Substitutions in a nanobody directed at FlgN

The target is the flagellar protein FlgN from Pontibacter.

Target sequence: MENLVEYLDESLVPLEEKTKTYLDVEHNIRLLEVELLSLQSIRPDFSPDSQDAEQSASAGNLSRKLNDKEKRLAELVEYYKALRQEVINMLPETNRLFELNLGYGPSMVGYFTIDPETHQPLPEPVLRIVH

Starting nanobody, numbered sequentially along the chain: QVQLAETGGGLVQPGGARTLSCAASESISKFIFMGWYRQAPGKPRELVAEIFISGGTKYGDSLKGRFTISRDNAANTVNLQMNNLAPEDTALYYCNAELLRGAIGHDYWGQGTQVTVSS

The predicted pose of the binder on its target:
Amino acid sequence: MENLVEYLDESLVPLEEKTKTYLDVEHNIRLLEVELLSLQSIRPDFSPDSQDAEQSASAGNLSRKLNDKEKRLAELVEYYKALRQEVINMLPETNRLFELNLGYGPSMVGYFTIDPETHQPLPEPVLRIVH
Amino acid sequence: QVQLAETGGGLVQPGGARTLSCAASESISKFIFMGWYRQAPGKPRELVAEIFISGGTKYGDSLKGRFTISRDNAANTVNLQMNNLAPEDTALYYCNAELLRGAIGHDYWGQGTQVTVSS
């Protein structure tokens, strides 16, 4: 049996690719946030009377490392926001789930302004991705 | 496995210009970032420039706006334009990248290309 899922709605292929990228960026953001929290637990100013030049150099290197990773996080967050909007714009309709082929099983994506159970407006619209 | 290959190194006169190119075995659109680092003998490796998947850029502090990083999607390369080169720019220049859809936090490095600015 040939894989017919790939041919059922080829108009959704750009949405599938964008959604994969969106989820990958989300994952990288989470990991970088954890890494930053770990690095921030080492405060550069904890040794106020340090007489050790090596200790001062280590504090400077940590500060630079934190700055670099904070910049990477900021860039990923901006890209994530852009990806979210692109996914929303690529959906054919609001308030409906669409099946995506992510290569290993069904996944569903939809952008909702109305609660599907109560049929009342949501306080904030939600982009929902279900596996 | 991602492979990165640098080209464009060599001997340059002071005040000269040179463009380094980094070719990747994957589409450059698949990287969270790509960039250039350099290491001179006896010195720590330092950031030269990065270009992020967002299109944003970051440069090392000491470059005085002489270097520009860019993407060439048609050639599938990330390029470093270096202008007004000085002897202190002599170093081994490395391409560095991290895949969006690969081992998280795993950086890939090229073998490096030598830039030598004669005094």

All structures and outcomes here are computed, so each change in binding is a prediction rather than a measurement.

1. The starting nanobody serves as the reference, the best design so far. The substitution A103->N in its CDR3 is predicted to be tolerated, with affinity about unchanged. Neither alanine nor asparagine makes steady contact with the target, which probably explains the indifference. The reference keeps A103.

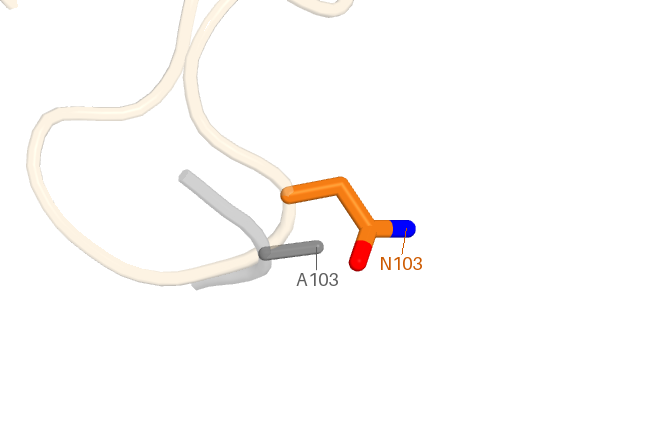
A103->N is shown with the old side chain gray and the new one orange; target residues, blue in the close-ups, are too distant to appear here. Throughout, dashed lines are the polar contacts of just the one model drawn; the text counts only contacts that most of the models share.

2. With L100->F/R101->P in CDR3, predicted affinity falls sharply. In the reference, L100 lies against target D24 and V25, while R101 forms a salt bridge with D24. The variant cannot be placed reliably on the target. Proline removes the charge and constrains the backbone, and phenylalanine adds bulk; either could be responsible.

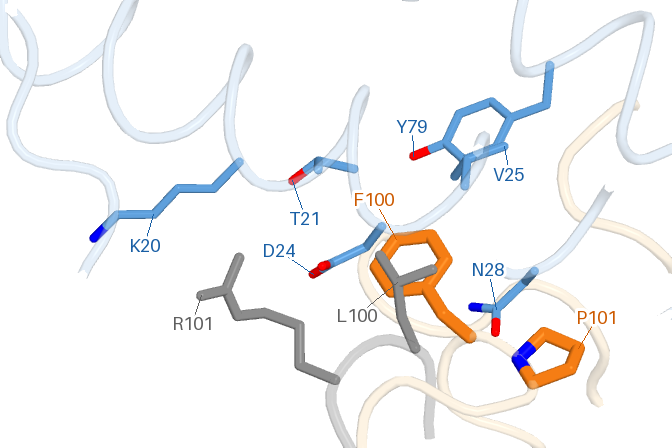
L100->F/R101->P is shown with target residues including D24, V25 and N28.

3. S54->T in CDR2 brings a large predicted loss. The serine hydroxyl donates a hydrogen bond to target E75, whereas the variant has no dependable binding geometry. Threonine retains a hydroxyl, so its extra methyl group may be hard to accommodate in this version of the binder.

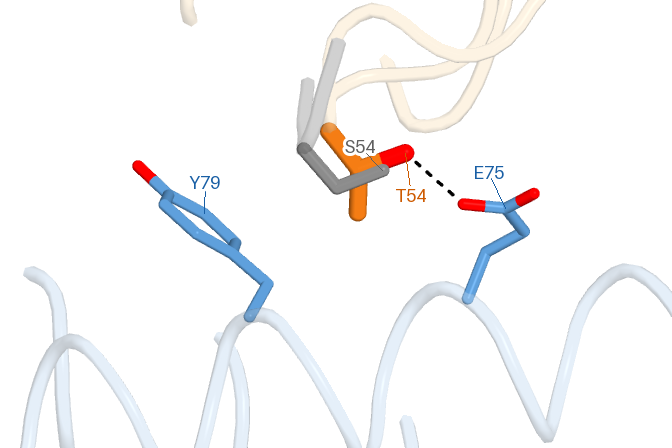
S54->T is shown beside target E75 and Y79.

4. R101->F in CDR3 is predicted to diminish binding. Arginine both rests against target D24 and pairs with its negative charge. A phenyl ring cannot form that salt bridge, a plausible reason for the loss, although the variant's own contacts are uncertain.

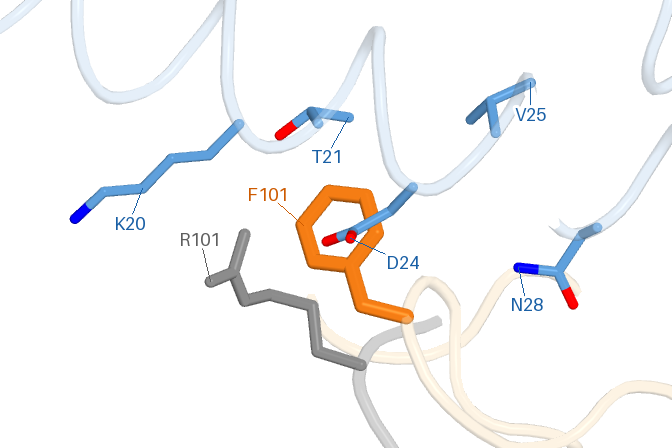
R101->F is overlaid on the reference pose near target K20, T21 and D24.

5. Predicted affinity falls steeply with I53->L/G56->S/R101->G/I104->D, which spans CDR2 and CDR3. In the reference, I53 meets target Y79, G56 grazes target E75, R101 pairs with target D24, and I104 rests on target L31. Losing a salt bridge and placing a carboxylate beside leucine could both be costly, but no trustworthy complex emerges to separate the effects.

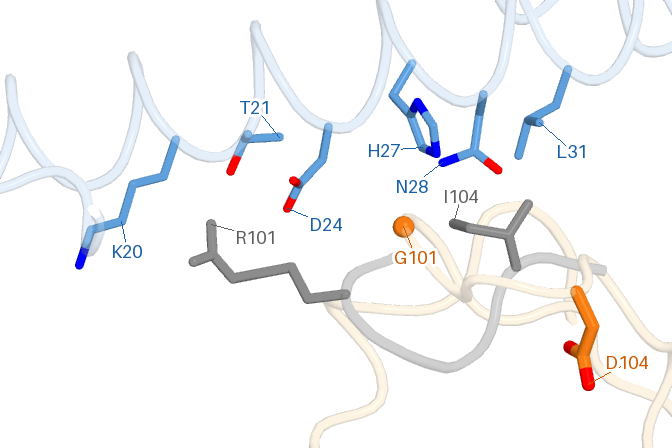
I104->D and R101->G are shown with target residues including D24, H27 and L31.

6. I53->W/L100->N is predicted to be very damaging. The original side chains supply nonpolar packing, from CDR2 to target Y79 and from CDR3 to target D24 and V25. The new arrangement is unresolved. Tryptophan may be too large for the first site, or asparagine too polar for the second.

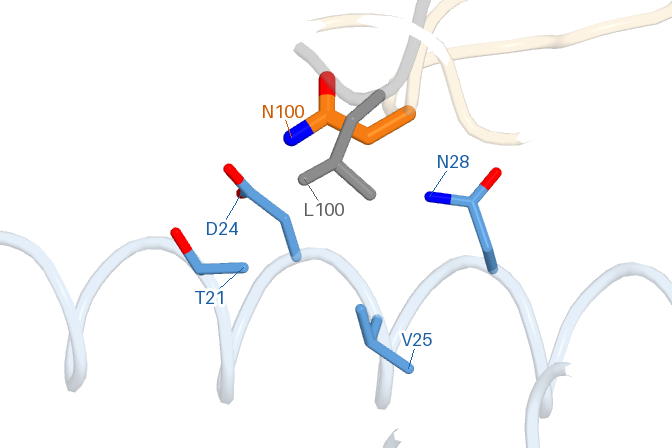
L100->N is overlaid on the reference pose near target T21, D24, V25 and N28.

7. I53->F alone gives a predicted loss. Isoleucine fits against target Y79, but with phenylalanine the binder has no well-defined placement. Since both residues are hydrophobic, size and shape appear to matter at this CDR2 position.

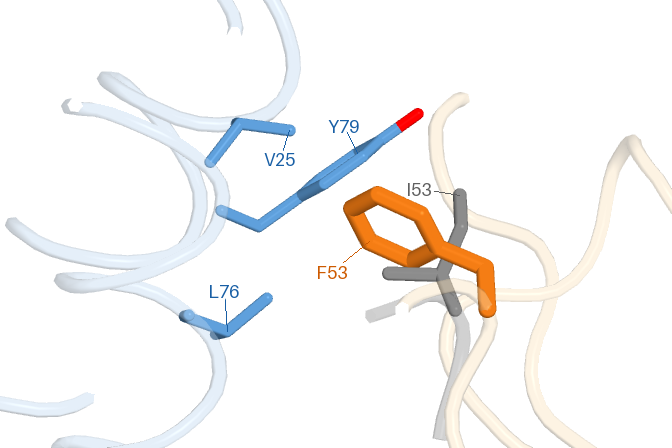
I53->F is overlaid on the reference pose near target V25, L76 and Y79.

8. The CDR2 pair F52->Y/G56->A is predicted to diminish binding. F52 lies across target K71, R72 and E75, and G56 only brushes E75. The substitutions add just a hydroxyl and a methyl group, yet the modelled complex becomes uncertain. This step alone cannot assign the cost to either.

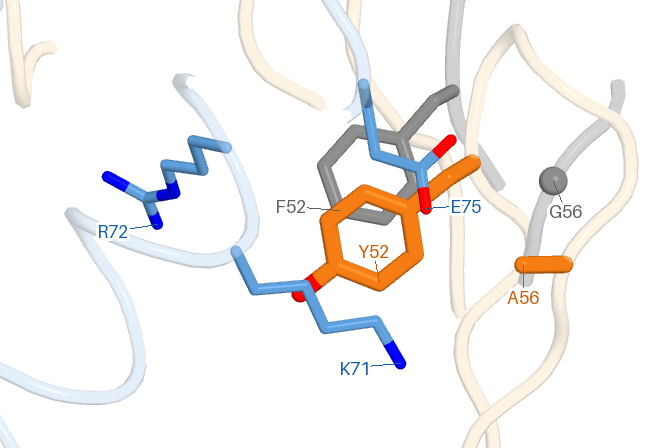
F52->Y/G56->A is shown with target K71, R72 and E75.

9. With I53->F/I104->N, predicted affinity falls. The two isoleucines contact target Y79 and L31, respectively, and no reliable contacts can be assigned to their replacements. I53->F gives a comparable loss by itself in step 7, so little can be inferred about asparagine at 104. The starting nanobody remains the reference.

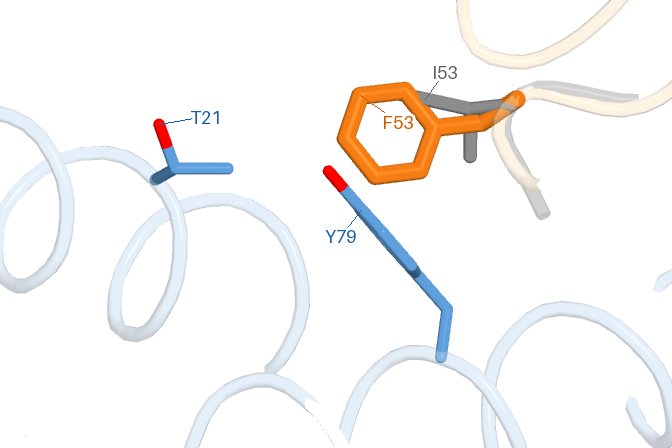
I53->F is overlaid on the reference pose near target T21 and Y79.

10. F52->Y alone is predicted to boost binding, and this variant becomes the reference. Tyrosine covers the same target residues as phenylalanine: K71, R72 and E75. Its hydroxyl may suit these charged surroundings, though no new contact explains the gain. The comparison implicates G56->A in step 8, perhaps because CDR2 needs the small size or backbone freedom of glycine.

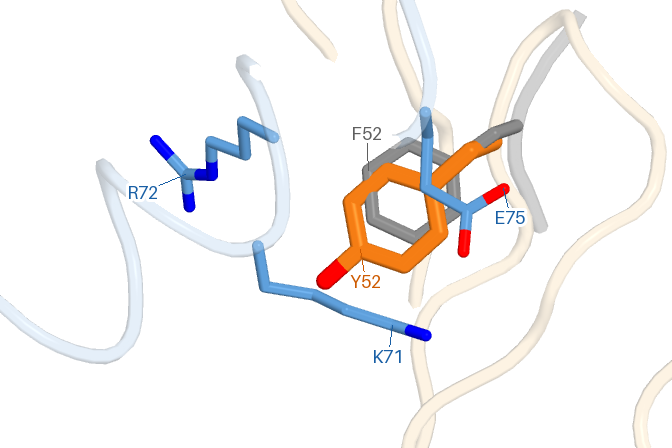
F52->Y is shown with target K71, R72 and E75.

11. S54->V in CDR2 produces a large predicted loss. In the reference, serine nestles against target E75 and hydrogen-bonds to it. Valine cannot make that bond and adds a branched, nonpolar group beside the carboxylate, which may be why the variant finds no convincing fit.

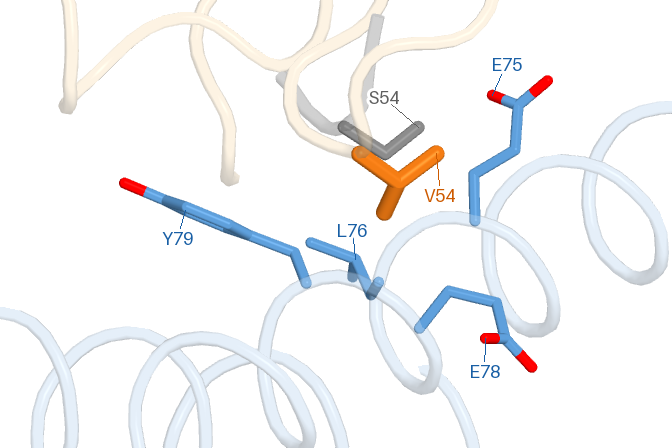
S54->V is shown with target E75, L76, E78 and Y79.

12. Predicted affinity rises with G105->L in CDR3, which is carried forward. Glycine has no lasting target contact and leucine only skims target N28, but the binder shifts position. Binder I32 gains packing with target Y79, K58 gains packing with target D68, and D61 forms a salt bridge with target R64. Meanwhile, S54 loses its packing against target E75, and L100 loses contact with target V25 and a backbone hydrogen bond to target N28. The benefit may come from this overall resettling.

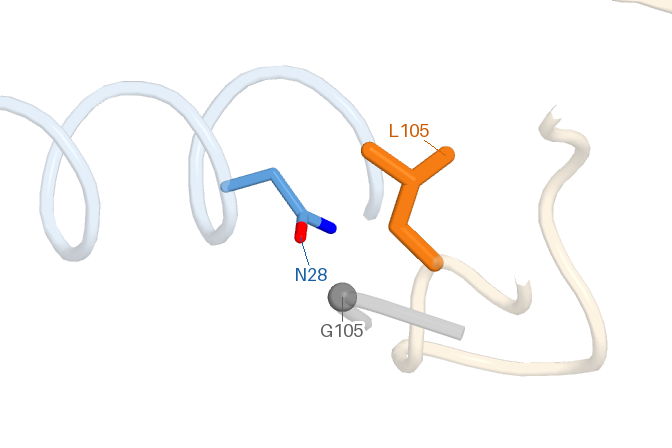
G105->L is shown beside target N28, with the earlier binder overlaid on the variant's pose.

13. I53->L/K58->N/Y59->F/A103->N is predicted to be advantageous, and all four substitutions enter the reference. In CDR2, L53 maintains contact with target Y79, and neither residue at 59 engages the target steadily. N58 stays against target K71 but trades lysine's salt bridge and packing with target D68, and its hydrogen bond to target N67, for a hydrogen bond to D68. In CDR3, N103 adds packing against target D24 and keeps a backbone hydrogen bond to target N28, to which the L105 backbone now also bonds. No single substitution can be credited.

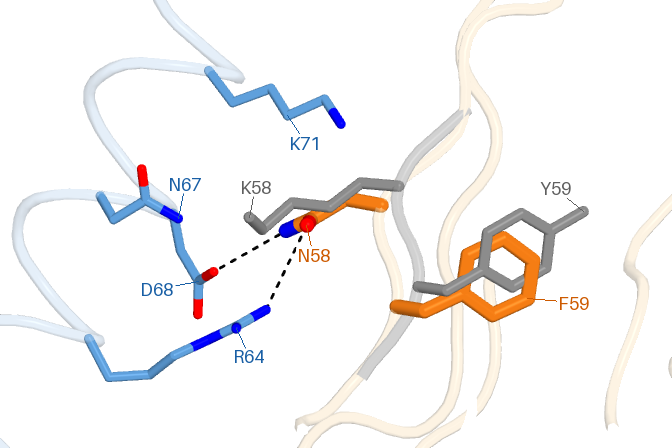
K58->N and Y59->F are shown with target R64, N67, D68 and K71.

14. Y52->D/L53->R/F59->Y/L105->Y is predicted to diminish binding greatly. In the reference, Y52 meets target E75, L53 meets target Y79, and L105 engages target N28, while F59 has no steady partner. The variant's placement is uncertain. Aspartate may repel E75, and arginine or tyrosine may fit poorly where leucine sits, but these effects cannot be separated.

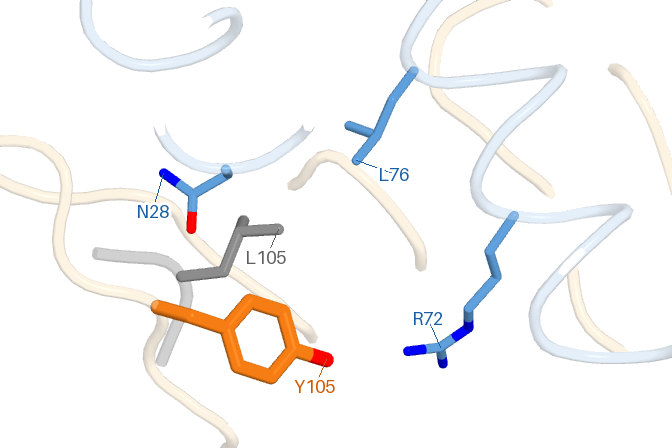
L105->Y is overlaid on the reference pose near target N28, R72 and L76.

15. Y52->Q in CDR2 causes a large predicted loss. The tyrosine ring leans on target E75, whereas glutamine leaves the complex poorly defined. Because phenylalanine also serves at this position, a broad aromatic surface seems more important than polarity alone.

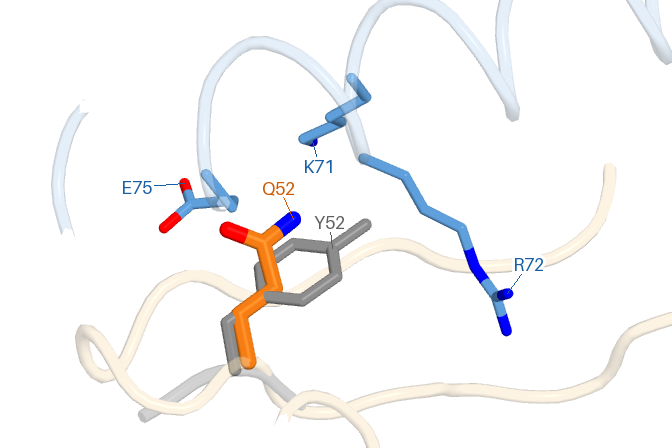
Y52->Q is overlaid on the reference pose near target K71, R72 and E75.

16. T57->S in CDR2 leaves predicted affinity about level, and the reference keeps threonine. T57 makes a backbone hydrogen bond to target K71, while serine has no persistent target contact. That bond and the threonine methyl group apparently contribute little.

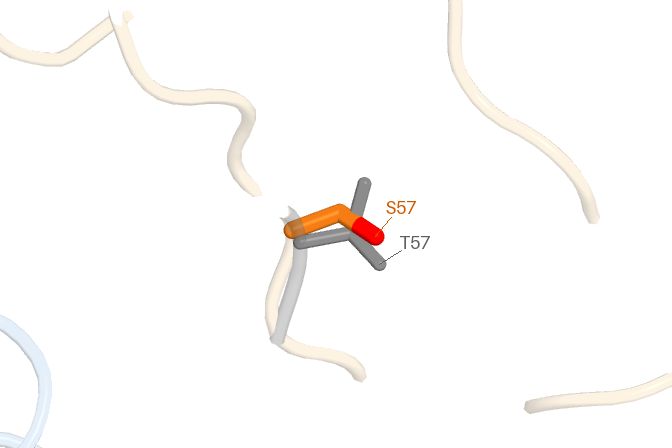
T57->S is shown with no target residue near enough to draw.

17. L53->I/S54->T in CDR2 yields a predicted gain and becomes the reference. I53 preserves contact with target Y79. T54 keeps the hydrogen bond to target E75 and adds packing against target E78 and Y79. Elsewhere, binder Y52 regains contact with target R72, and binder F33 loses contact with target L76. The same I53 and T54 accompany a large predicted loss in step 3, so threonine's value appears to depend on the intervening substitutions, possibly through the shift in step 12.

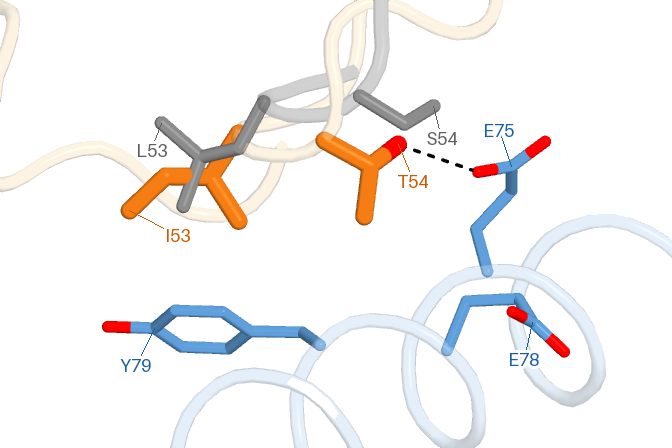
L53->I/S54->T is shown with target E75, E78 and Y79.

18. With T54->M/T57->D in CDR2, predicted affinity falls sharply, and the reference stands. T54 bonds to target E75 and fits against E78 and Y79, whereas T57 scarcely reaches target K71. The variant has no credible bound arrangement. Methionine's length and lack of a hydroxyl offer one explanation, but the new charge at 57 may also contribute.

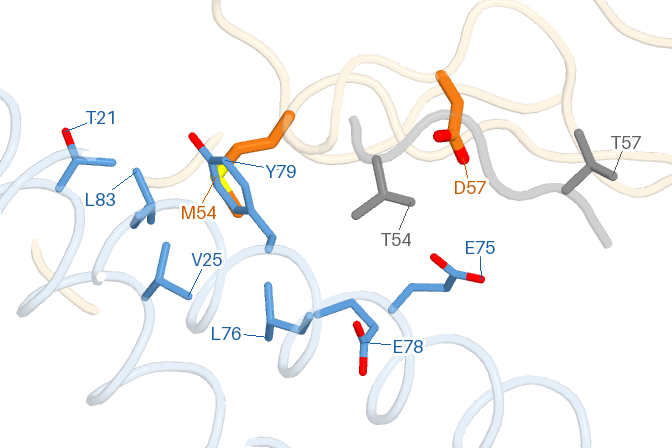
T54->M/T57->D is overlaid on the reference pose with target residues including E75, E78 and Y79.

The best design overall comes from step 17. It differs from the start by F52->Y/S54->T/K58->N/Y59->F/A103->N/G105->L, with a large predicted gain in binding and a confidently modelled interface.

Final sequence: QVQLAETGGGLVQPGGARTLSCAASESISKFIFMGWYRQAPGKPRELVAEIYITGGTNFGDSLKGRFTISRDNAANTVNLQMNNLAPEDTALYYCNAELLRGNILHDYWGQGTQVTVSS

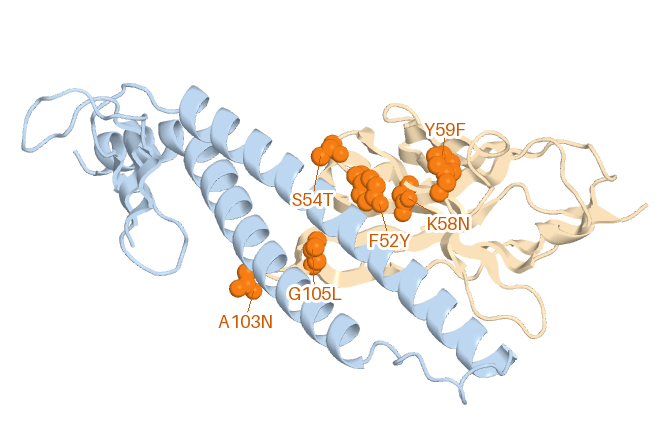
The whole final complex is shown with the target pale blue, the binder pale orange and the side chains that differ from the start as orange spheres.

The predictions favor a binder whose CDR2 fits closely against the target helix bearing D68 through Y79. They call for an aromatic residue at 52, preferably tyrosine, across target K71, R72 and E75, and for isoleucine or leucine at 53 against target Y79. Position 54 suits a small hydroxyl-bearing residue that bonds to target E75, with threonine favored only in the later background. Around this core, binder N58 bonds to target D68, and I32 meets target Y79. Binder F33 rests on target R72, while E50 and E98 form salt bridges with it, although I32, F33, E50 and E98 are never varied.

In CDR3, the predictions favor keeping L100 against target D24 and placing leucine at 105, with the backbones of 103 and 105 bonding to target N28. Arginine is preferred to phenylalanine at 101 in the starting design, though its salt bridge is not among the final contacts. The clearest choices to avoid are glutamine at 52, an aromatic ring at 53, valine at 54 and alanine at 56. New charges at packing sites also look unfavorable, but they are tested only alongside other substitutions.